Student: A lone histidine sits among the leucines and aromatic residues of a mostly helical site on our target, the GSKIP domain-containing protein from Schizosaccharomyces.

The target sequence is: MSNQQYQIELENAYCEFRNGLKEMSKKEDYLKVVTNEQVEATLAWENGEWVWEEQQGEGEEVELKKRFPTCESALLTMSPSFQRWFHNQLASRLSSLAQ

The binder, a nanobody, starts as: QVQLQESGGGLVQAGGSLRLSCAASGNGFVEILNGWYRQAPGKERELVASITIFGNTYYADSVKGRFTISRDNAKNTVYLQMNSLKPEDTAVYYCAALVLLPGGGGFSIRGLTAYWGQGTQVTVSS

Computed backbone of the complex, before any changes:
């Protein structure tokens, strides 16, 4: 993925998903998130995948590191509150498009 | 474009089971979310169960432990297994999908296209 496309992906993820999280910040080369479960993590594109990386306070070791094909797949898998929020957004979208 | 076809509704006695199916047909689409909704007379349409493309599921509290949503990607078909049915489960059941069509840029919820099935009646007699 080109750097220009990556910046578009970071901005899109921030705009689409920030309201499903306690906090979300777009940084220069990654997203910083705090879930409503109070999990602090980063999301960044590395070698063809999105990498979810949790930090256990200050230190050198990563508590959890996982790879996902998309930004939303990481959030959906790692945050039950985000999954509920995301589903509610889709249900609201479906309701607005009802026959 | 995508078409959704429900099947498996009908009349069943309380305590019985039904399996609803929702077959999707069309070209070049990706279903991001599949859901089953229901609407009883005089009530608002409510979400019963949903499943994401990644297999994550959600259930309404009123059906947890009794209903199971699943997906067969090879057949583009979503199922709702309904066990221990109660008269209050009586409703028209609708399958729905939010779909990503080819040619899109980045992901956007507002860019997803919604499709709904025609509905199938489930009636649970006491």
């Amino acid at each position: 993925m080109s750097n220009q496309q990556y910046q578009i992906e970071l901005e899109n993820a921030y705009c689409e998903f920030r309201n499903g999280l306690k906090e979300m910040s777009k940084k220069e080369d990654y997203l910083k998130v705090v879930t409503n479960e109070q999990v602090e993590a980063t999301l960044a594109w590395e070698n063809g995948e999105w990498v979810w990386e949790e930090q256990q306070g200050e230190g050198e070791e990563v508590e959890l590191k996982k790879r996902f094909p998309t930004c939303e797949s990481a959030l959906l898998t790692m945050s039950p509150s985000f999954q509920r929020w995301f589903h509610n957004q889709l249900a609201s979208r479906l309701s607005s498009l009802a026959q | 474009q995508v078409q959704l076809q429900e099947s498996g509704g009908g009349l069943v006695q309380a305590g019985g089971s039904l399996r609803l199916s929702c077959a999707a047909s069309g070209n070049g689409f990706v279903e991001i979310l599949n859901g089953w909704y229901r609407q009883a007379p005089g009530k608002e349409r409510e979400l019963v169960a949903s499943i994401t493309i990644f297999g994550n599921t959600y259930y309404a509290d009123s059906v947890k432990g009794r209903f199971t949503i699943s997906r067969d990607n090879a057949k583009n078909t979503v199922y709702l297994q309904m066990n221990s049915l109660k008269p209050e489960d009586t409703a028209v059941y609708y399958c729905a999908a939010l779909v990503l069509l080819p040619g899109g840029g980045g992901f956007s919820i507002r860019g997803l296209t919604a499709y709904w099935g025609q509905g199938t009646q489930v009636t649970v007699s006491s």

Tutor: Numbering runs sequentially along each chain and follows no antibody scheme. Every mutation is in the binder, and each step is compared with the parent sequence, the best design so far. However believable they seem, the structures and binding effects are computed, not measured.

Student: What does I109F do?

Tutor: In CDR3, I109 rests against target F86, Q89 and L90, with a backbone hydrogen bond to E16. The mutation comes out far ahead in the prediction and enters the parent sequence. Phenylalanine keeps those contacts, adds packing against target E16 and W85, and gains a backbone bond to R93. A longer nonpolar side chain probably seats the loop better.

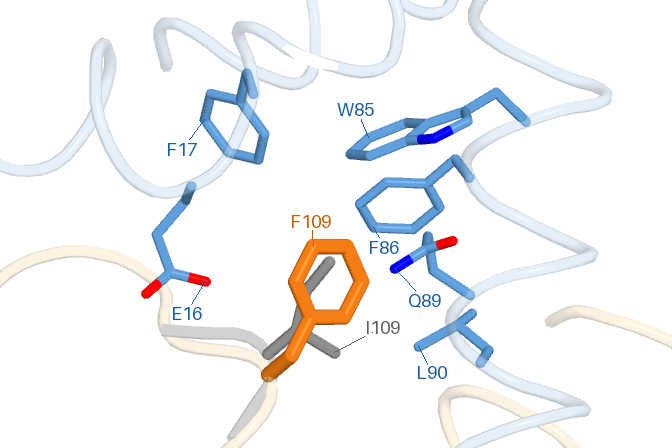
I109F, with the old side chain in gray, the new one in orange, and target E16, F17, W85, F86, Q89 and L90 in blue. These views use one predicted model apiece and draw its polar contacts as dashes; the description keeps to bonds found in a majority of the models.

Student: And L98S, in the same loop?

Tutor: L98 lies against target L90, R93 and L94. Serine falls far behind in the prediction, with no reliable placement of the binder. It is presumably too small and polar to cover that greasy patch.

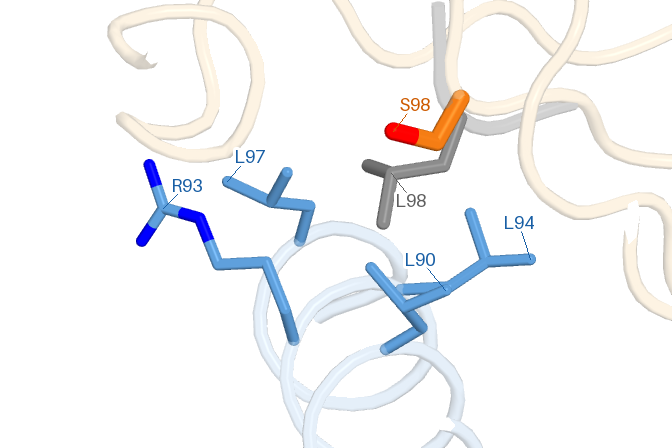
L98S laid onto the parent's pose, beside target L90, R93, L94 and L97.

Student: What about S50M?

Tutor: S50, in CDR2, hydrogen-bonds to that histidine, target H87. The prediction puts methionine behind. It touches target A91 but gives up the bond, and binder Y37 loses its hold on target S95. A small polar group seems to suit this spot better.

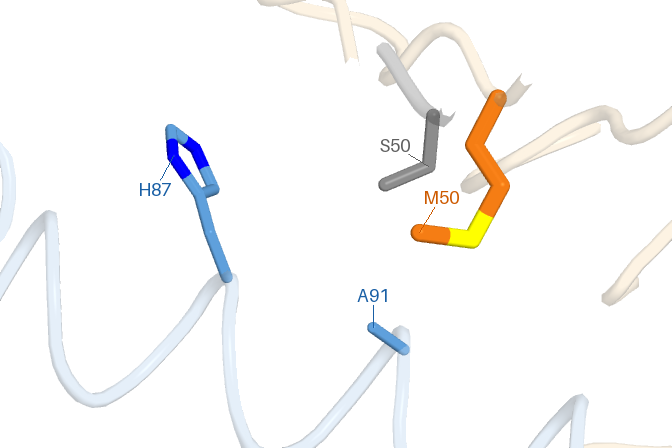
S50M with target H87 and A91.

Student: How does I51Y/F109Q fare?

Tutor: I51 in CDR2 only grazes target H87, while F109 lies against target E16, W85, F86, Q89 and L90. The pair comes out far behind, and its modelled position is uncertain. A polar amide in a largely nonpolar pocket is a likely cost, though the tyrosine may contribute.

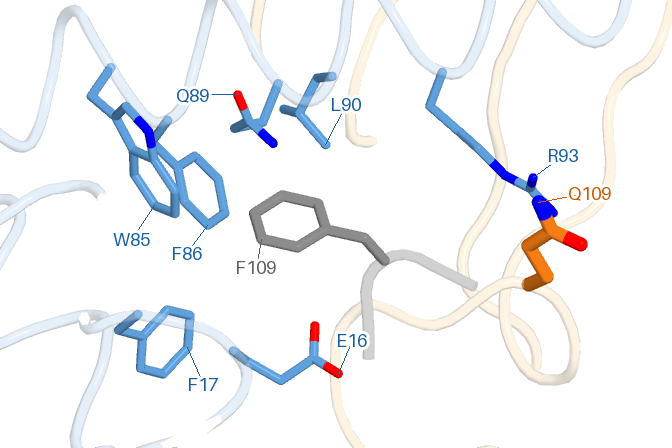
F109Q laid onto the parent's pose, among target residues including W85, F86 and L90.

Student: What happens with G106L/F109I?

Tutor: G106 in CDR3 hardly meets target E9 and N12, and F109 occupies the pocket by target W85. This step lands behind in the prediction. L106 gains packing against target I8, E9 and N12, but I109 loses W85 and the backbone bond to R93. Undoing the earlier gain at 109 probably outweighs anything leucine adds.

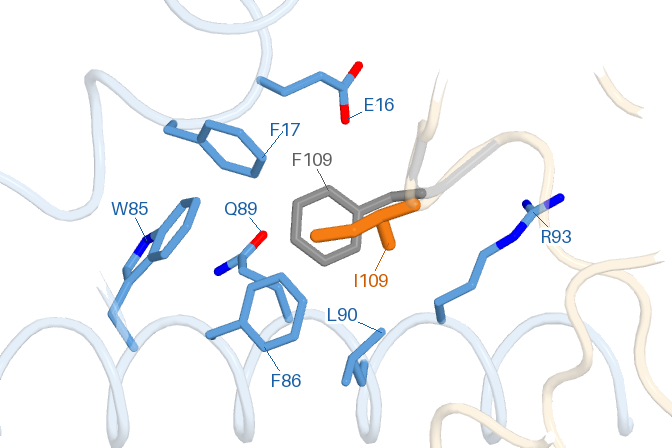
F109I with target residues including E16, W85, F86 and R93.

Student: And G35A/T57L?

Tutor: G35 in CDR1 brushes target L94, and T57 in CDR2 brushes target H87. The prediction comes out about level, so the parent sequence stays. Both new side chains remain at the margin, apparently burying little extra surface.

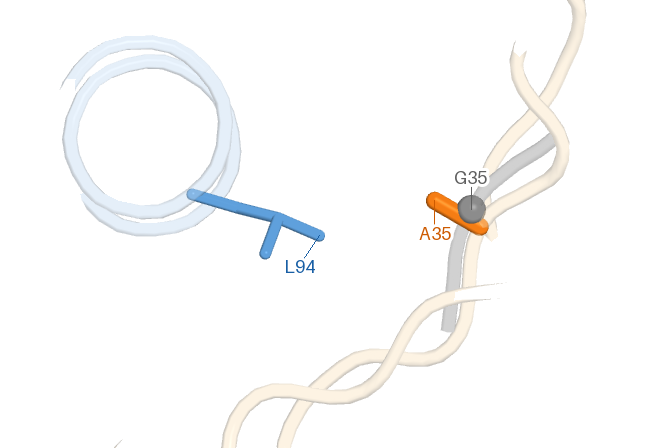
G35A beside target L94.

Student: What comes of N56H/T57I?

Tutor: N56 in CDR2 touches target Q83 and H87 and hydrogen-bonds to Q83, while T57 scarcely reaches H87. The pair roughly ties in the prediction and is not kept. H56 trades the Q83 bond for bonds to H87 and contact with target R84, and I57 stays peripheral. It looks like an even exchange.

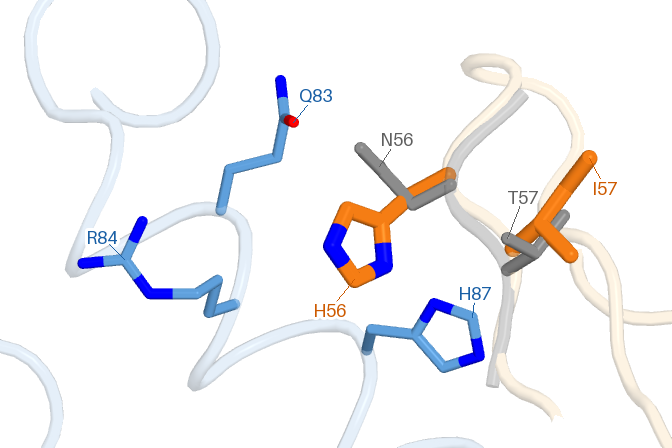
N56H/T57I with target Q83, R84 and H87.

Student: How about F54I/G106R?

Tutor: F54 in CDR2 leans on target L76, and G106 skims target E9 and N12. Together the mutations come out ahead in the prediction and join the parent sequence. I54 still meets L76, while R106 lies along target I8 and N12 and forms a salt bridge with E9. That charge pairing is a plausible reason, but neither mutation appears alone.

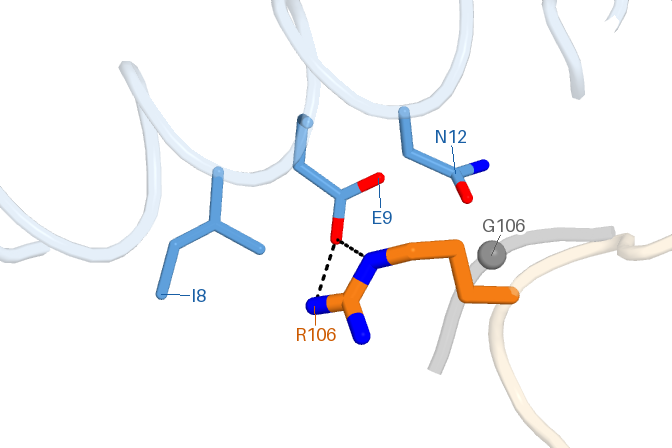
G106R with target I8, E9 and N12.

Student: What does T52D change?

Tutor: T52 in CDR2 makes only glancing contact with target H87. Aspartate moves ahead in the prediction and is carried forward. It packs against H87 and hydrogen-bonds to it, and binder L33 gains contact with target H87, A91 and L94. A carboxylate readily accepts a bond from a histidine ring, which may steady this region.

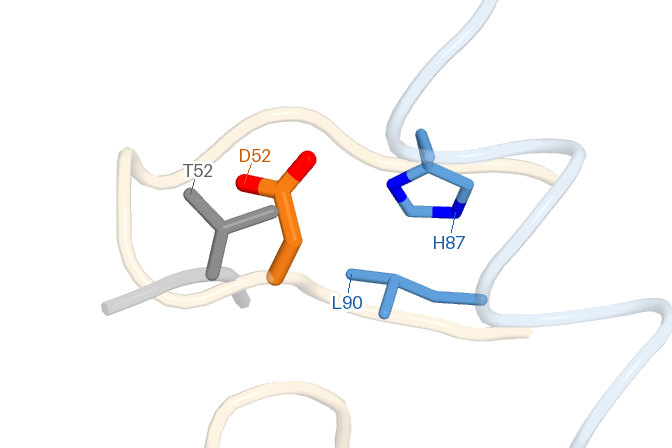
T52D beside target H87 and L90.

Student: And N56F/Y58A?

Tutor: N56 now bonds to target Q83 and, through the backbone, to H87, which Y58 in CDR2 only grazes. The predicted result is about even, leaving the parent sequence unchanged. F56 keeps the backbone bond and spreads over target Q83, R84 and H87, perhaps compensating for the lost Q83 bond.

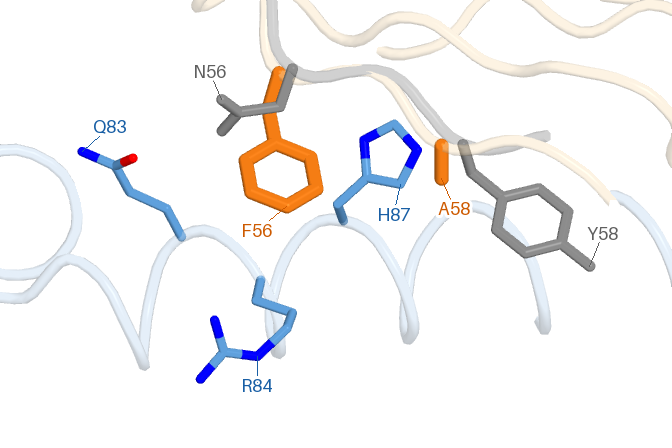
N56F/Y58A with target Q83, R84 and H87.

Student: What about Y58A alone?

Tutor: Y58 has just that faint contact with target H87. Alanine draws level in the prediction and is not adopted. It is equally marginal to H87, suggesting that the ring contributes little here.

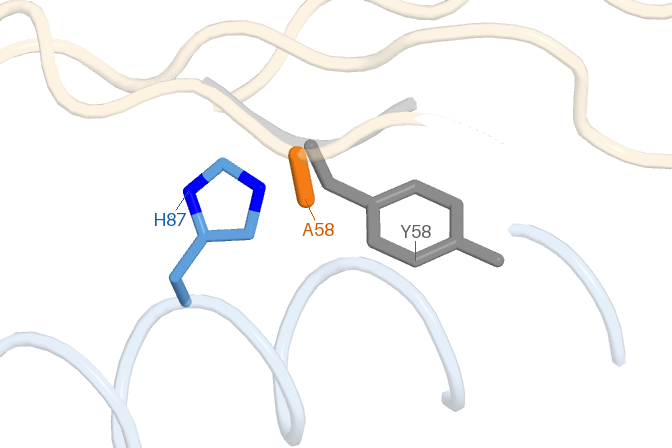
Y58A beside target H87.

Student: How does G35S/F107T turn out?

Tutor: G35 sits at the edge of target L94. F107 in CDR3 nestles against target F17, E72 and F86, with a backbone bond to N12. The prediction leaves this pair far behind, without a trustworthy bound arrangement. Threonine probably cannot fill the space between the target's aromatic rings, although serine's share is unknown.

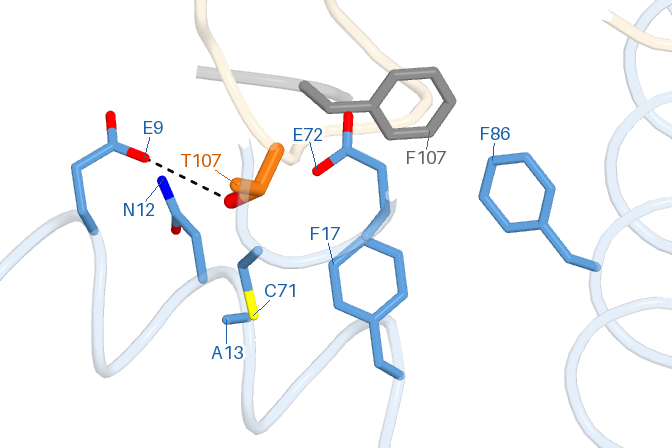
F107T with target residues including N12, F17, E72 and F86.

Student: And R106L/S108R?

Tutor: R106 touches target I8 and N12 and pairs with E9, while S108 hydrogen-bonds to target E16. This step comes out far behind in the prediction. R108 makes salt bridges with target E9 and E72, but L106 finds no lasting contact, and binder F107 loses target N12 and F17. New charge pairs apparently cannot make up for unsettling the loop.

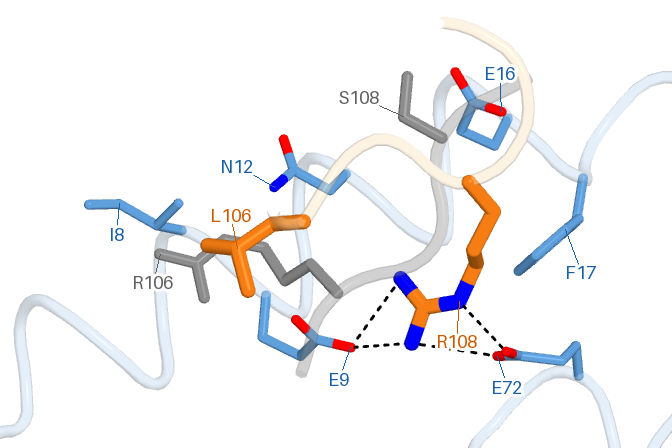
R106L/S108R with target I8, E9, N12, E16, F17 and E72.

Student: What does I32V do?

Tutor: I32 in CDR1 touches target F86 and L90. Valine finishes about level in the prediction, so isoleucine stays. The shorter side chain retains only L90, which suggests that its F86 contact is dispensable.

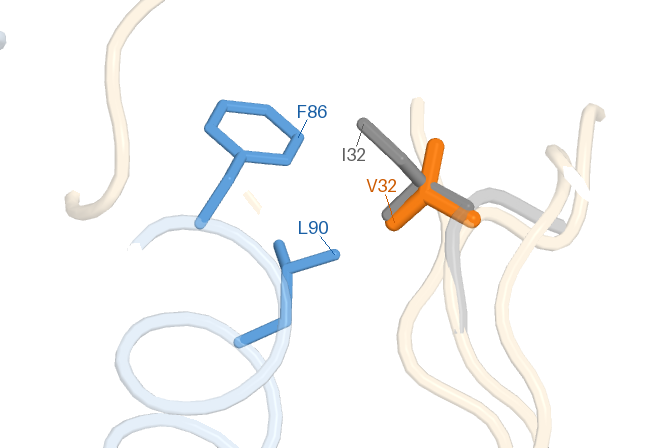
I32V with target F86 and L90.

Student: And Y58K?

Tutor: Y58 still lies at the fringe of target H87. The prediction shows no real change, and the parent sequence stands. Lysine rests on H87 and hydrogen-bonds to target N88, so the added contacts do not explain the tie.

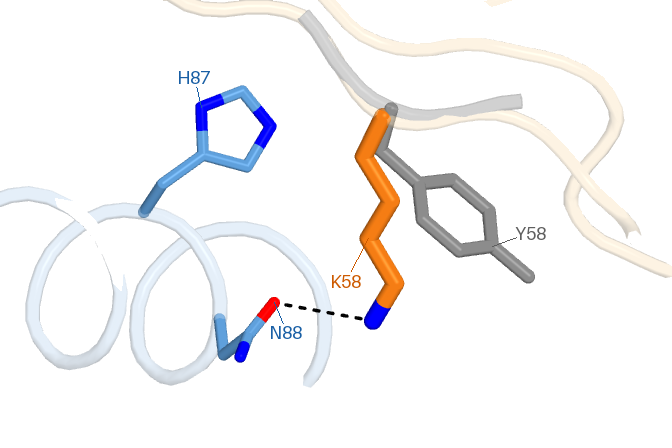
Y58K with target H87 and N88.

Student: How does F109M compare?

Tutor: F109 now contacts target F17, W85, F86, Q89 and L90, with backbone bonds to E16 and R93. Methionine comes out about even in the prediction and is not retained. It keeps both bonds and lies against Q89, L90 and R93. An aromatic ring thus seems optional if a long nonpolar side chain holds the backbone in place.

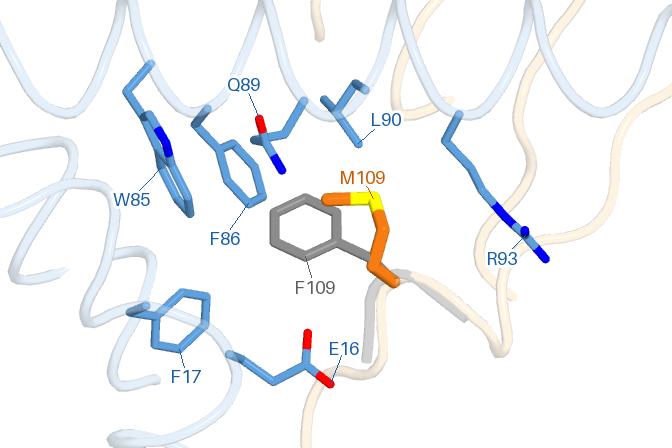
F109M with target residues including E16, Q89, L90 and R93.

Student: What about L98I?

Tutor: L98 covers target L90, R93 and L94. Its isomer comes out behind in the prediction. I98 loses R93, and binder I32 loses target F86. Branching nearer the backbone probably fits less well, so shape appears to matter alongside greasiness.

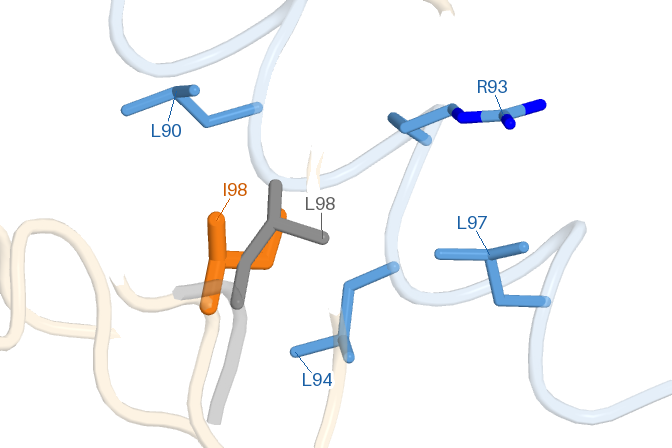
L98I with target L90, R93, L94 and L97.

Student: And F109P?

Tutor: F109 fills its pocket while its backbone bonds to target E16 and R93. Proline drops far behind in the prediction. It keeps target F86, Q89 and R93 but loses F17, W85, L90 and the E16 bond, and binder R106 loses its salt bridge. Proline has no backbone amide hydrogen to donate, and its rigid ring may distort the loop.

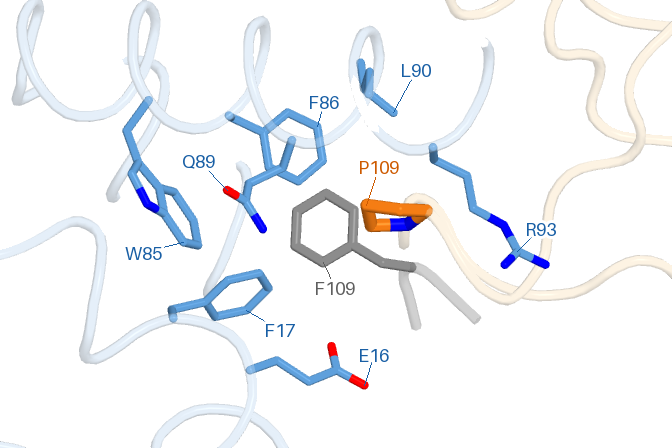
F109P with target residues including E16, F86, Q89 and R93.

Student: Which design is best overall?

Tutor: The one carrying T52D/F54I/G106R/I109F, which comes out far ahead of the start in the prediction and has a confidently modelled interface.

Its sequence is: QVQLQESGGGLVQAGGSLRLSCAASGNGFVEILNGWYRQAPGKERELVASIDIIGNTYYADSVKGRFTISRDNAKNTVYLQMNSLKPEDTAVYYCAALVLLPGGGRFSFRGLTAYWGQGTQVTVSS

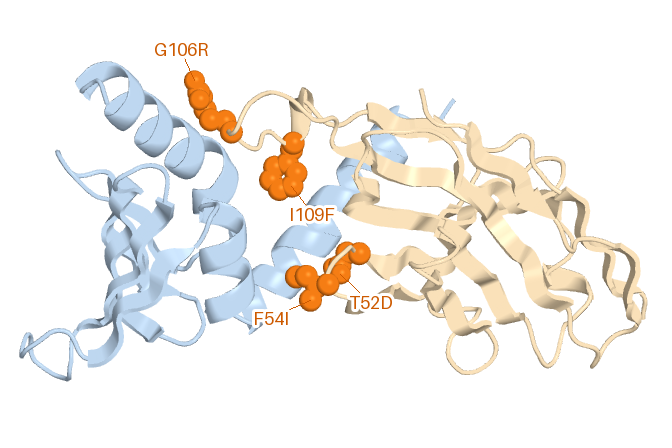
The whole final complex, with the target in pale blue, the binder in pale orange and the side chains of T52D/F54I/G106R/I109F as orange spheres.

Student: So what does this target want from a binder?

Tutor: The predictions favor a well-fitted nonpolar core from CDR3: leucine at 98 against target L90 and L94, phenylalanine or methionine at 109 with backbone bonds to target E16 and R93, and probably phenylalanine at 107 against target F17 and F86. Around it they favor small polar partners for target H87, namely serine at 50 and aspartate at 52. Arginine at 106, facing target E9, is favored in company with isoleucine at 54.

Binder positions 32, 56, 57 and 58 appear tolerant of the replacements tried. The predictions argue against serine or isoleucine at 98, methionine at 50, and isoleucine or proline at 109. Judging from paired mutations, they also disfavor polar residues at 107 or 109, and moving the arginine from 106 to 108.